The binder covers an arginine-rich, largely helical surface of a tyrosine-type recombinase/integrase from Akkermansia, where charged side chains surround a small patch of valine and leucine. All structures and outcomes here are computed, so a higher score reflects a better predicted interface rather than a measured affinity.

Target sequence, possibly one domain of the protein: MTPLEAATHYAALVKRAGSVAKLGTLVELGRGVAPPDADMSPSLRELASTASTAKAHNSRVTVLSRKTRLGRLERLCPDLVARPCAAITPAMIRDALDTCHAGHPTSWNNLKRELATLFNFAIKRGWIIKNPVDPIDKLPVQEAEIVALTPDQLTALFRACSPPQEIDRTAPVYRRRVAAQDTTDLRLYVALGAFAGIRPWELTRLTWADISLEDGVVSVRAKHSKTGGARHVTIQPVLKAWILACRPHNAGPDDPVINPRDLKTRLFALRTRAGYSPENPWPHDCLRHSFASYSMKAGHDLNQLSHDMGHVGTDLLKTRYLNMRGLTKDSAARYWSLTPEYLATGGETAGHTA

Starting minibinder, 94 residues: MFILSDKNIDFKEVTESQLPEEIAKILEKYKGIPIGYVANDLIDDLNKVSKVALLRKDEETGDLTALFDSETGEDKIDDYDGEDEAYILMFFID

The two are predicted to dock like this:
Amino acid sequence: MTPLEAATHYAALVKRAGSVAKLGTLVELGRGVAPPDADMSPSLRELASTASTAKAHNSRVTVLSRKTRLGRLERLCPDLVARPCAAITPAMIRDALDTCHAGHPTSWNNLKRELATLFNFAIKRGWIIKNPVDPIDKLPVQEAEIVALTPDQLTALFRACSPPQEIDRTAPVYRRRVAAQDTTDLRLYVALGAFAGIRPWELTRLTWADISLEDGVVSVRAKHSKTGGARHVTIQPVLKAWILACRPHNAGPDDPVINPRDLKTRLFALRTRAGYSPENPWPHDCLRHSFASYSMKAGHDLNQLSHDMGHVGTDLLKTRYLNMRGLTKDSAARYWSLTPEYLATGGETAGHTA
Amino acid sequence: MFILSDKNIDFKEVTESQLPEEIAKILEKYKGIPIGYVANDLIDDLNKVSKVALLRKDEETGDLTALFDSETGEDKIDDYDGEDEAYILMFFID
Repeated sequence: MTPLEAATHYAALVKRAGSVAKLGTLVELGRGVAPPDADMSPSLRELASTASTAKAHNSRVTVLSRKTRLGRLERLCPDLVARPCAAITPAMIRDALDTCHAGHPTSWNNLKRELATLFNFAIKRGWIIKNPVDPIDKLPVQEAEIVALTPDQLTALFRACSPPQEIDRTAPVYRRRVAAQDTTDLRLYVALGAFAGIRPWELTRLTWADISLEDGVVSVRAKHSKTGGARHVTIQPVLKAWILACRPHNAGPDDPVINPRDLKTRLFALRTRAGYSPENPWPHDCLRHSFASYSMKAGHDLNQLSHDMGHVGTDLLKTRYLNMRGLTKDSAARYWSLTPEYLATGGETAGHTA
Repeated sequence: MFILSDKNIDFKEVTESQLPEEIAKILEKYKGIPIGYVANDLIDDLNKVSKVALLRKDEETGDLTALFDSETGEDKIDDYDGEDEAYILMFFID
């Protein structure tokens, strides 16, 4: 008898007895009537196999990902995986989660969710009554450190947008390909990220029709936005200077703003030329974080910033960016003044600003 | 790492020498270049001759993240700016 069959039988017995209290009296009188043996439920391994077959429309990638995650559970917790699913307790699951993914809260939470799905399937099949994962709370996931570039770091990045470097013919093919990259046009990649907060994947989809100097906006269309919203991002004066300096005279409206060819290799070359390496890693999303941080420090309108960044909530902007380490009014003034002219003069003219 | 997957949703790990000649020729073009830097170009070339998926493997946890899947149309390659070196190429054989 499965746990669901036992629960159904119990509910029927309560109904016949007229109340839970009356059934309790009858059960005490019939003490020899045992609930179904938990050992008759399928093992967790068998449950996973049966659930996989029942979801025949999953993509092959989804199937492989599930198989890999459950394979780790099998390797590290074989006694759990062999146990009848009705005999698995929340404590056993918590121990398995810690064994598989201590110190890795995202992976720990992913395995928890997978197990909850399997035990919900077992409930639907009548093999258990209660999901043993339900009492287990998700672990908090620490967000990555938010890093904004200094004006000097951003300057170095713009100067690393350069023609191909000299090629060492004795170097491995990979290094020769990196040295051969022309990163000059990536000046707009850097400027649109740093001065308009446009995400990397949004940048790759921009055309010159999306940039209106007359209206002062960059249009990020809905089909290019991960947040599902269309938006018009304000063109700050520093960004306008970069657009004017970098726009080809013969650019057509359907031409991409950022050359898509070999873009990841060219970005790696750019970062390497700017001094980033495994020992000095490229900070995650730092151009967009810089945009938000220096906008806040310069006192830009918070509602406009929320809109420009794709409707990021104003409370979240304050929490993340209001008191960034190392930003000053002077560094923000330098940041918003980093034009092509400023870089061409070595910054000496701008060095007299507050 | 290379995986073949058929219509029965079986997975077989294979070596490069076990791949069709046209696929192996494409892979040779990118030899010595970490996949994270050439994924768009590599996938574009492979997808002309085969349905393919690209997965990123977290080396510490073993979790897989789909970067590209020609079956579903999922494409997250441009969203990734990390340096992970553990990738899986899955080729669909029907």

At the start, binder Ile9, Phe11, Leu55, Met90 and Phe92 lie against the target stretch from Arg60 to Leu64, while binder Asp63 pairs with target Arg69. Each step alters the parent sequence, meaning the best design so far. Replaced residues always belong to the binder, and their contact partners to the target.

## Step 1: E71Q and D78Y

Loop residue Glu71 forms a salt bridge with Arg60, while Asp78 grazes Trp201 and Lys264. The variant scores level with the parent sequence and is set aside. Gln71 hydrogen-bonds to the Arg60 backbone, and Tyr78 rests on Pro200, Trp201, Thr204 and Leu263. Either the salt bridge is dispensable, it seems, or new contacts offset its loss.

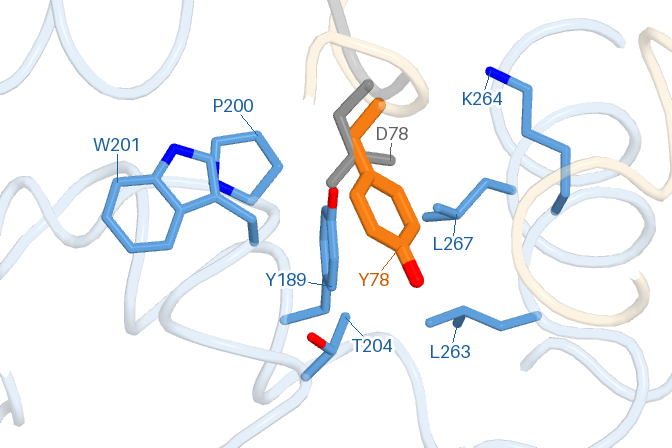
D78Y near target Pro200, Trp201 and Leu263, with the old side chain gray, the new one orange and target residues blue. Each close-up shows one of several predicted models, with close polar atoms joined by dashes; the text follows the consensus of the predictions, so the two can differ.

## Step 2: I9K, I33E and G62E

Strand residue Ile9 touches Arg60 and Val63, loop residue Ile33 meets Arg177, and strand residue Gly62 hardly reaches Thr68. This combination scores far above the parent sequence and replaces it.

The binder shifts position. Lys9 preserves the old packing and hydrogen-bonds to the backbones of Ala56 and Asn58. Glu62 forms salt bridges with Arg72 and Arg75, while Glu33 has no lasting partner. Lysine's nonpolar stem and charged tip plausibly suit its mixed surroundings, as an acid suits two arginines, but the contributions cannot be separated.

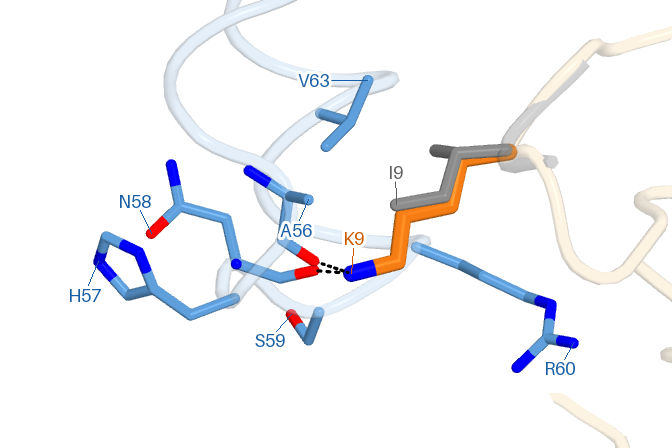
I9K beside target Ala56, Asn58, Arg60 and Val63.

## Step 3: A24K, D63E and E83Y

Helical Ala24 has no regular partner. Strand residue Asp63 engages Arg69, Ser107 and Asn110, and loop residue Glu83 pairs with Arg271. The score is essentially unchanged, so the parent sequence stays. Glu63 retains the bonds to Arg69 and Asn110, suggesting that either acid fits. Tyr83 trades a salt bridge for contact with Pro278, and Lys24 remains unengaged.

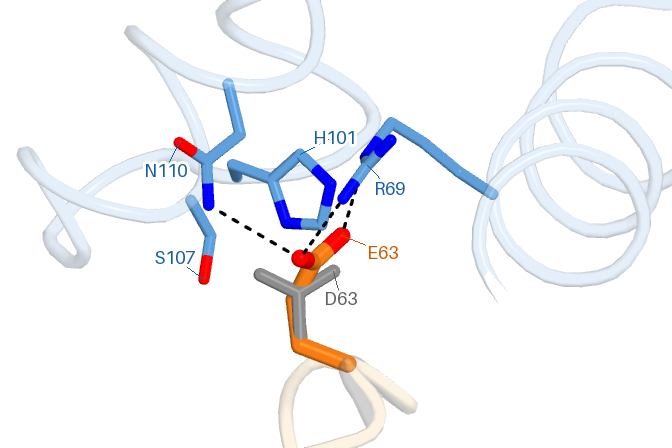
D63E among target Arg69, Ser107 and Asn110.

## Step 4: Y37W and D84N

Tyr37, in the second helix, leans on Thr204, and loop residue Asp84 brushes Lys264. The result is comparable by the score and is not kept. Trp37 reaches Tyr174, Val178 and Phe268, Asn84 has no stable contact, and binder Ser5 loses a hydrogen bond to Arg60. The new aromatic packing apparently brings little net benefit.

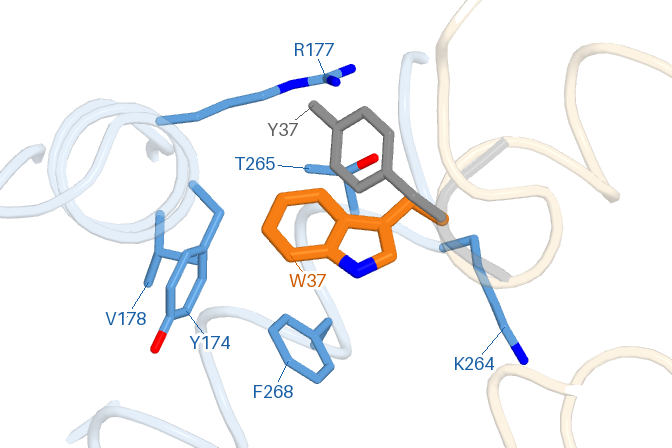
Y37W with target Tyr174, Val178 and Phe268.

## Step 5: Y37H, E71Y and M90F

Tyr37 touches Thr204, Glu71 holds both side chain and backbone of Arg60, and strand residue Met90 lies on target Arg60 and Leu64. Scoring below the parent sequence, the variant is dropped. Phe90 keeps its partners and adds Val61, but His37 and Tyr71 make only glancing contact, and binder Ser5 and Asp63 lose hydrogen bonds. Fewer polar links to Arg60 may be part of the cause.

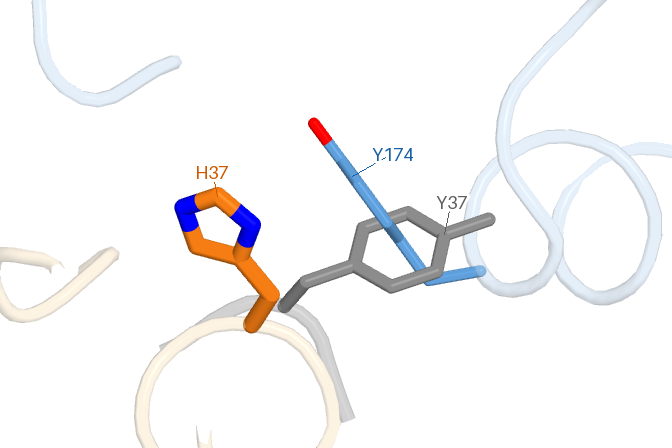
Y37H near target Tyr174.

## Step 6: Y37W and D81T

Tyr37 again starts against Thr204, while loop residue Asp81 skims His284. The score stays about even, leaving the parent sequence in place. Trp37 now meets Tyr174, Phe268, Ser277 and Pro278, and Thr81 has no persistent partner. Extra contacts need not improve a prediction.

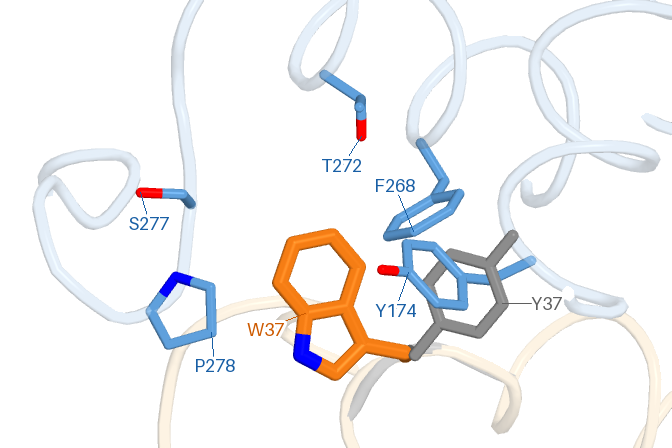
Y37W among target Tyr174, Phe268, Ser277 and Pro278.

## Step 7: Y37W, D41L and K57Y

Tyr37 rests on Thr204, and Asp41, a helical turn away, pairs with Arg205. Strand residue Lys57 makes no sustained contact. This variant is superior by the score, and all three replacements carry forward.

Trp37 sits as in step 6, and Leu41 joins it on Tyr174 and Phe268 while also touching Thr265. Tyr57 stays unengaged, and binder Tyr30 gains a hydrogen bond to Arg177. Since earlier Y37W variants gained nothing, a continuous hydrophobic helix face is a reasonable explanation, although Leu41 is not tested alone.

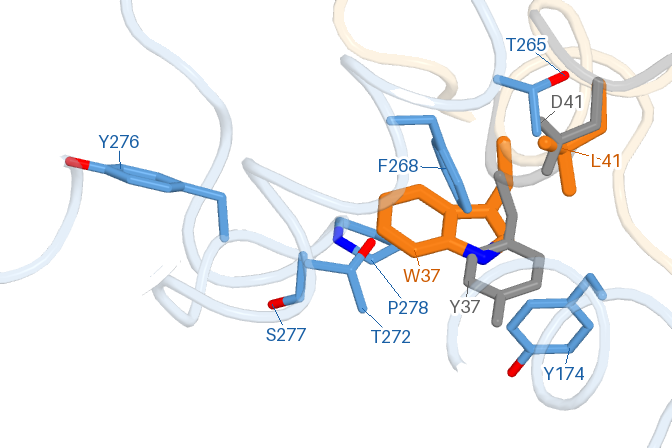
Y37W and D41L facing target Tyr174, Thr265, Phe268 and Pro278.

## Step 8: K29D and D84N

Lys29, in the first helix, sits near the likewise positive Arg177, and Asp84 now has no regular partner. The pair scores above the parent sequence, and both are retained. Asp29 nestles against Pro172 and Val173, accepting backbone hydrogen bonds from Val173 and Tyr174. Binder Glu33 gains bonds to Tyr174 and Arg175, while Asn84 remains free. Relieving repulsion and capping a target helix with an acid could explain the gain, though a contribution from D84N cannot be excluded.

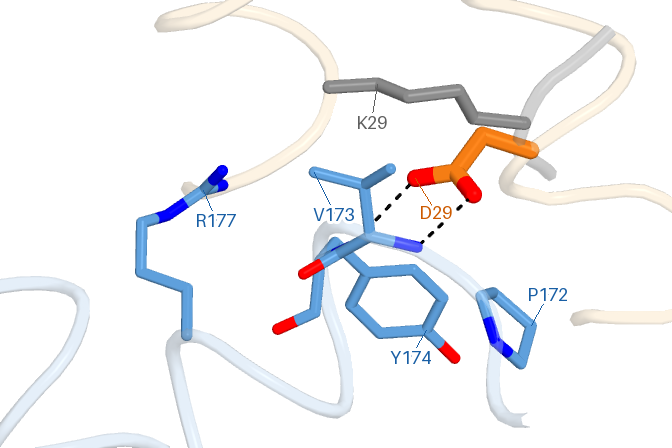
K29D beside target Pro172, Val173, Tyr174 and Arg177.

## Step 9: D6I, E33D and E60D

Strand residue Asp6 bonds through its backbone to Arg60. In the loops, Glu33 engages Tyr174 and Arg175, and Glu60 hydrogen-bonds to His104. The variant is far inferior by the score and is discarded. It cannot be placed reliably on the target, so contacts offer no explanation. The shorter acids might fall short of their partners.

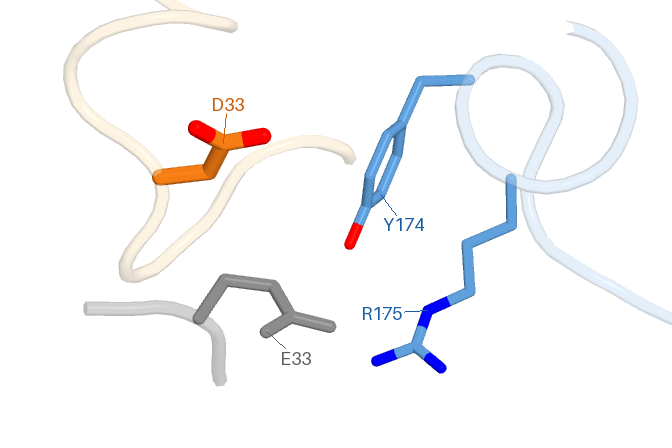
E33D overlaid on the parent's pose, near target Tyr174 and Arg175.

## Step 10: N40I and F92A

Helical Asn40 hydrogen-bonds to Lys264, and strand residue Phe92 lies against Arg60. Together these replacements score far below the parent sequence, which stands. No trustworthy arrangement of the complex emerges. Isoleucine's side chain cannot hydrogen-bond and alanine offers arginine no ring, so either loss could matter.

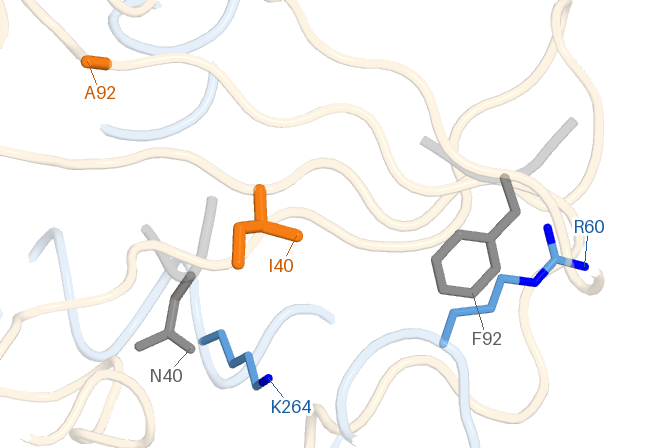
N40I and F92A overlaid on the parent's pose, with target Lys264 and Arg60.

## Step 11: E60N, A66G and E71D

Glu60 bonds to His104, strand residue Ala66 just reaches Val61, and Glu71 holds Arg60. By the score this set is greatly inferior, and it is left behind. Asn60 and Asp71 retain only faint contact, Gly66 still grazes Val61, and binder Asp29 loses its hydrogen bonds to the target backbone. Shortened side chains may lack the reach, and glycine may loosen the strand.

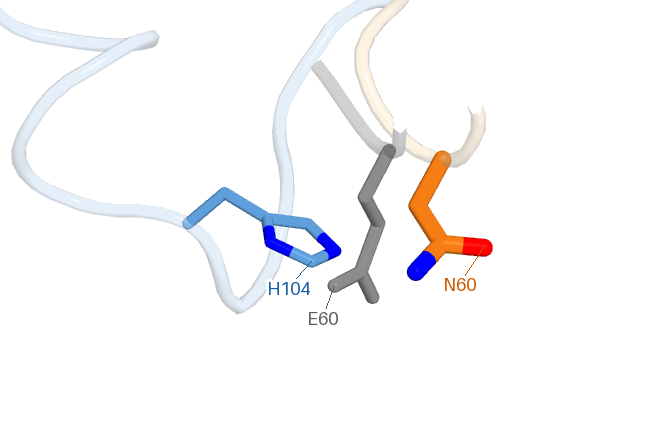
E60N beside target His104.

## Step 12: D29N, E33D and A66K

Asp29 and Glu33 engage the target from Pro172 to Arg175, while Ala66 brushes Val61. The variant lands far below the parent sequence in score and goes no further. In a shifted pose, Asn29 has no lasting contact, Asp33 only skims Thr204, and Lys66 presses on Val61. Lost charge at position 29, shorter reach at 33 or added bulk at 66 could each displace the binder.

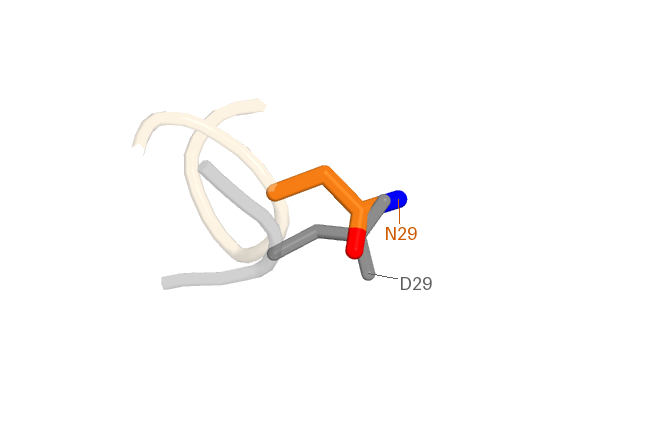
D29N, with no target residue near enough to be drawn.

## Step 13: F11W, E62Y and A66D

All three sites lie in strands. Phe11 covers target Arg60, Val63 and Leu64, Glu62 pairs with Arg72 and Arg75, and Ala66 borders Val61. The parent sequence remains far superior by the score and is kept. The variant's placement is too uncertain to read contacts from. Crowding by tryptophan, lost salt bridges and a charge beside valine are all possible causes.

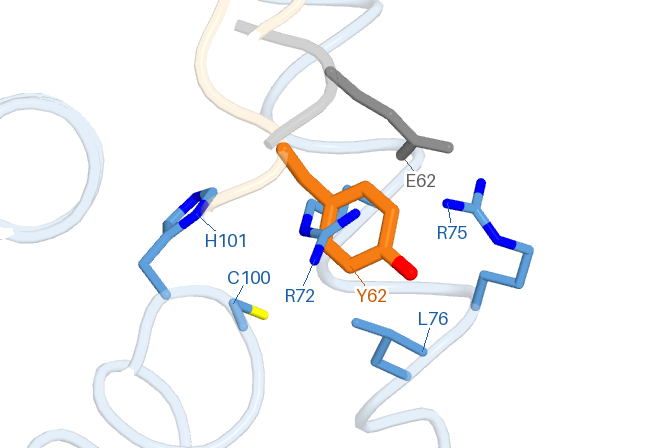
E62Y overlaid on the parent's pose, near target Arg72 and Arg75.

## Step 14: D29R and Y30F

Asp29 bonds to the backbones of Val173 and Tyr174, while its neighbor Tyr30 touches Tyr174 and hydrogen-bonds to Arg177. The pair scores below the parent sequence and is not adopted. Arg29 scarcely meets Tyr174, and Phe30 keeps the ring contact without the hydrogen bond. Lysine, asparagine and arginine at position 29 all lack aspartate's backbone bonds, suggesting a preference for the acid, though the missing hydroxyl may also count.

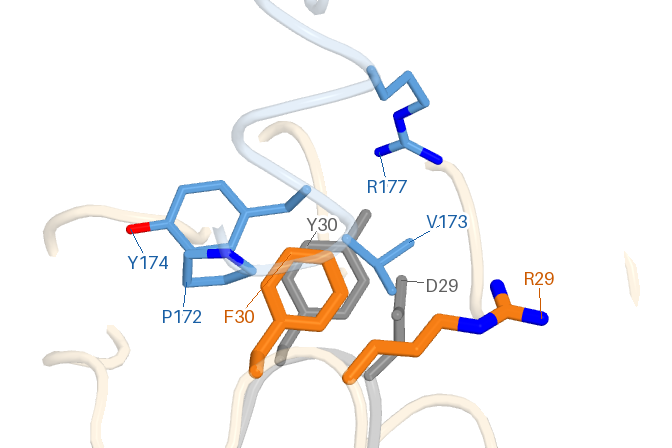
D29R and Y30F near target Val173, Tyr174 and Arg177.

## What the predictions favor

The best design comes from step 8 and carries I9K, K29D, I33E, Y37W, D41L, K57Y, G62E and D84N. It scores far above the start, with a confidently predicted interface.

Final sequence: MFILSDKNKDFKEVTESQLPEEIAKILEDYKGEPIGWVANLLIDDLNKVSKVALLRYDEETEDLTALFDSETGEDKIDDYDGENEAYILMFFID

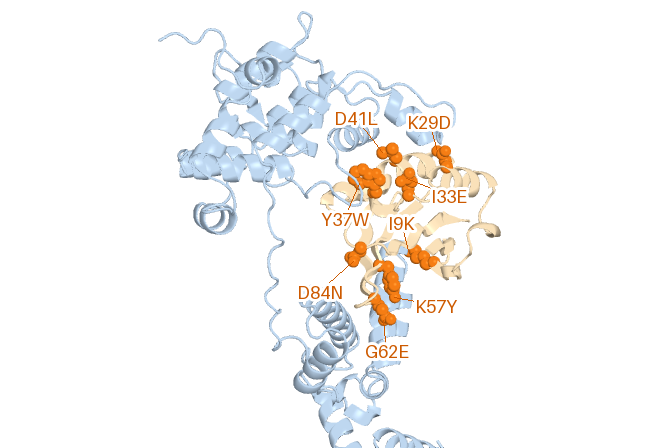
The final complex, with the target pale blue, the binder pale orange and side chains that differ from the start as orange spheres.

Around target Arg60 to Leu64, the predictions favor a hydrophobic sheet face of binder Phe11, Met90 and Phe92, edged by Lys9 and a residue at 71 that can bond to the target backbone, such as glutamate or glutamine. Acids at binder positions 62 and 63 complement target Arg69, Arg72 and Arg75, while binder Glu60 reaches target His104.

Around target Tyr174 and Phe268, they favor binder Trp37 and Leu41 together, bordered by the polar contacts of Asp29, Tyr30, Glu33 and Asn40.

The cautions all come from combined replacements. They argue against shortening the binder's glutamates at 33, 60 and 71, removing the acids at 29 and 62, or disturbing Phe11, Asn40, Ala66 and Phe92.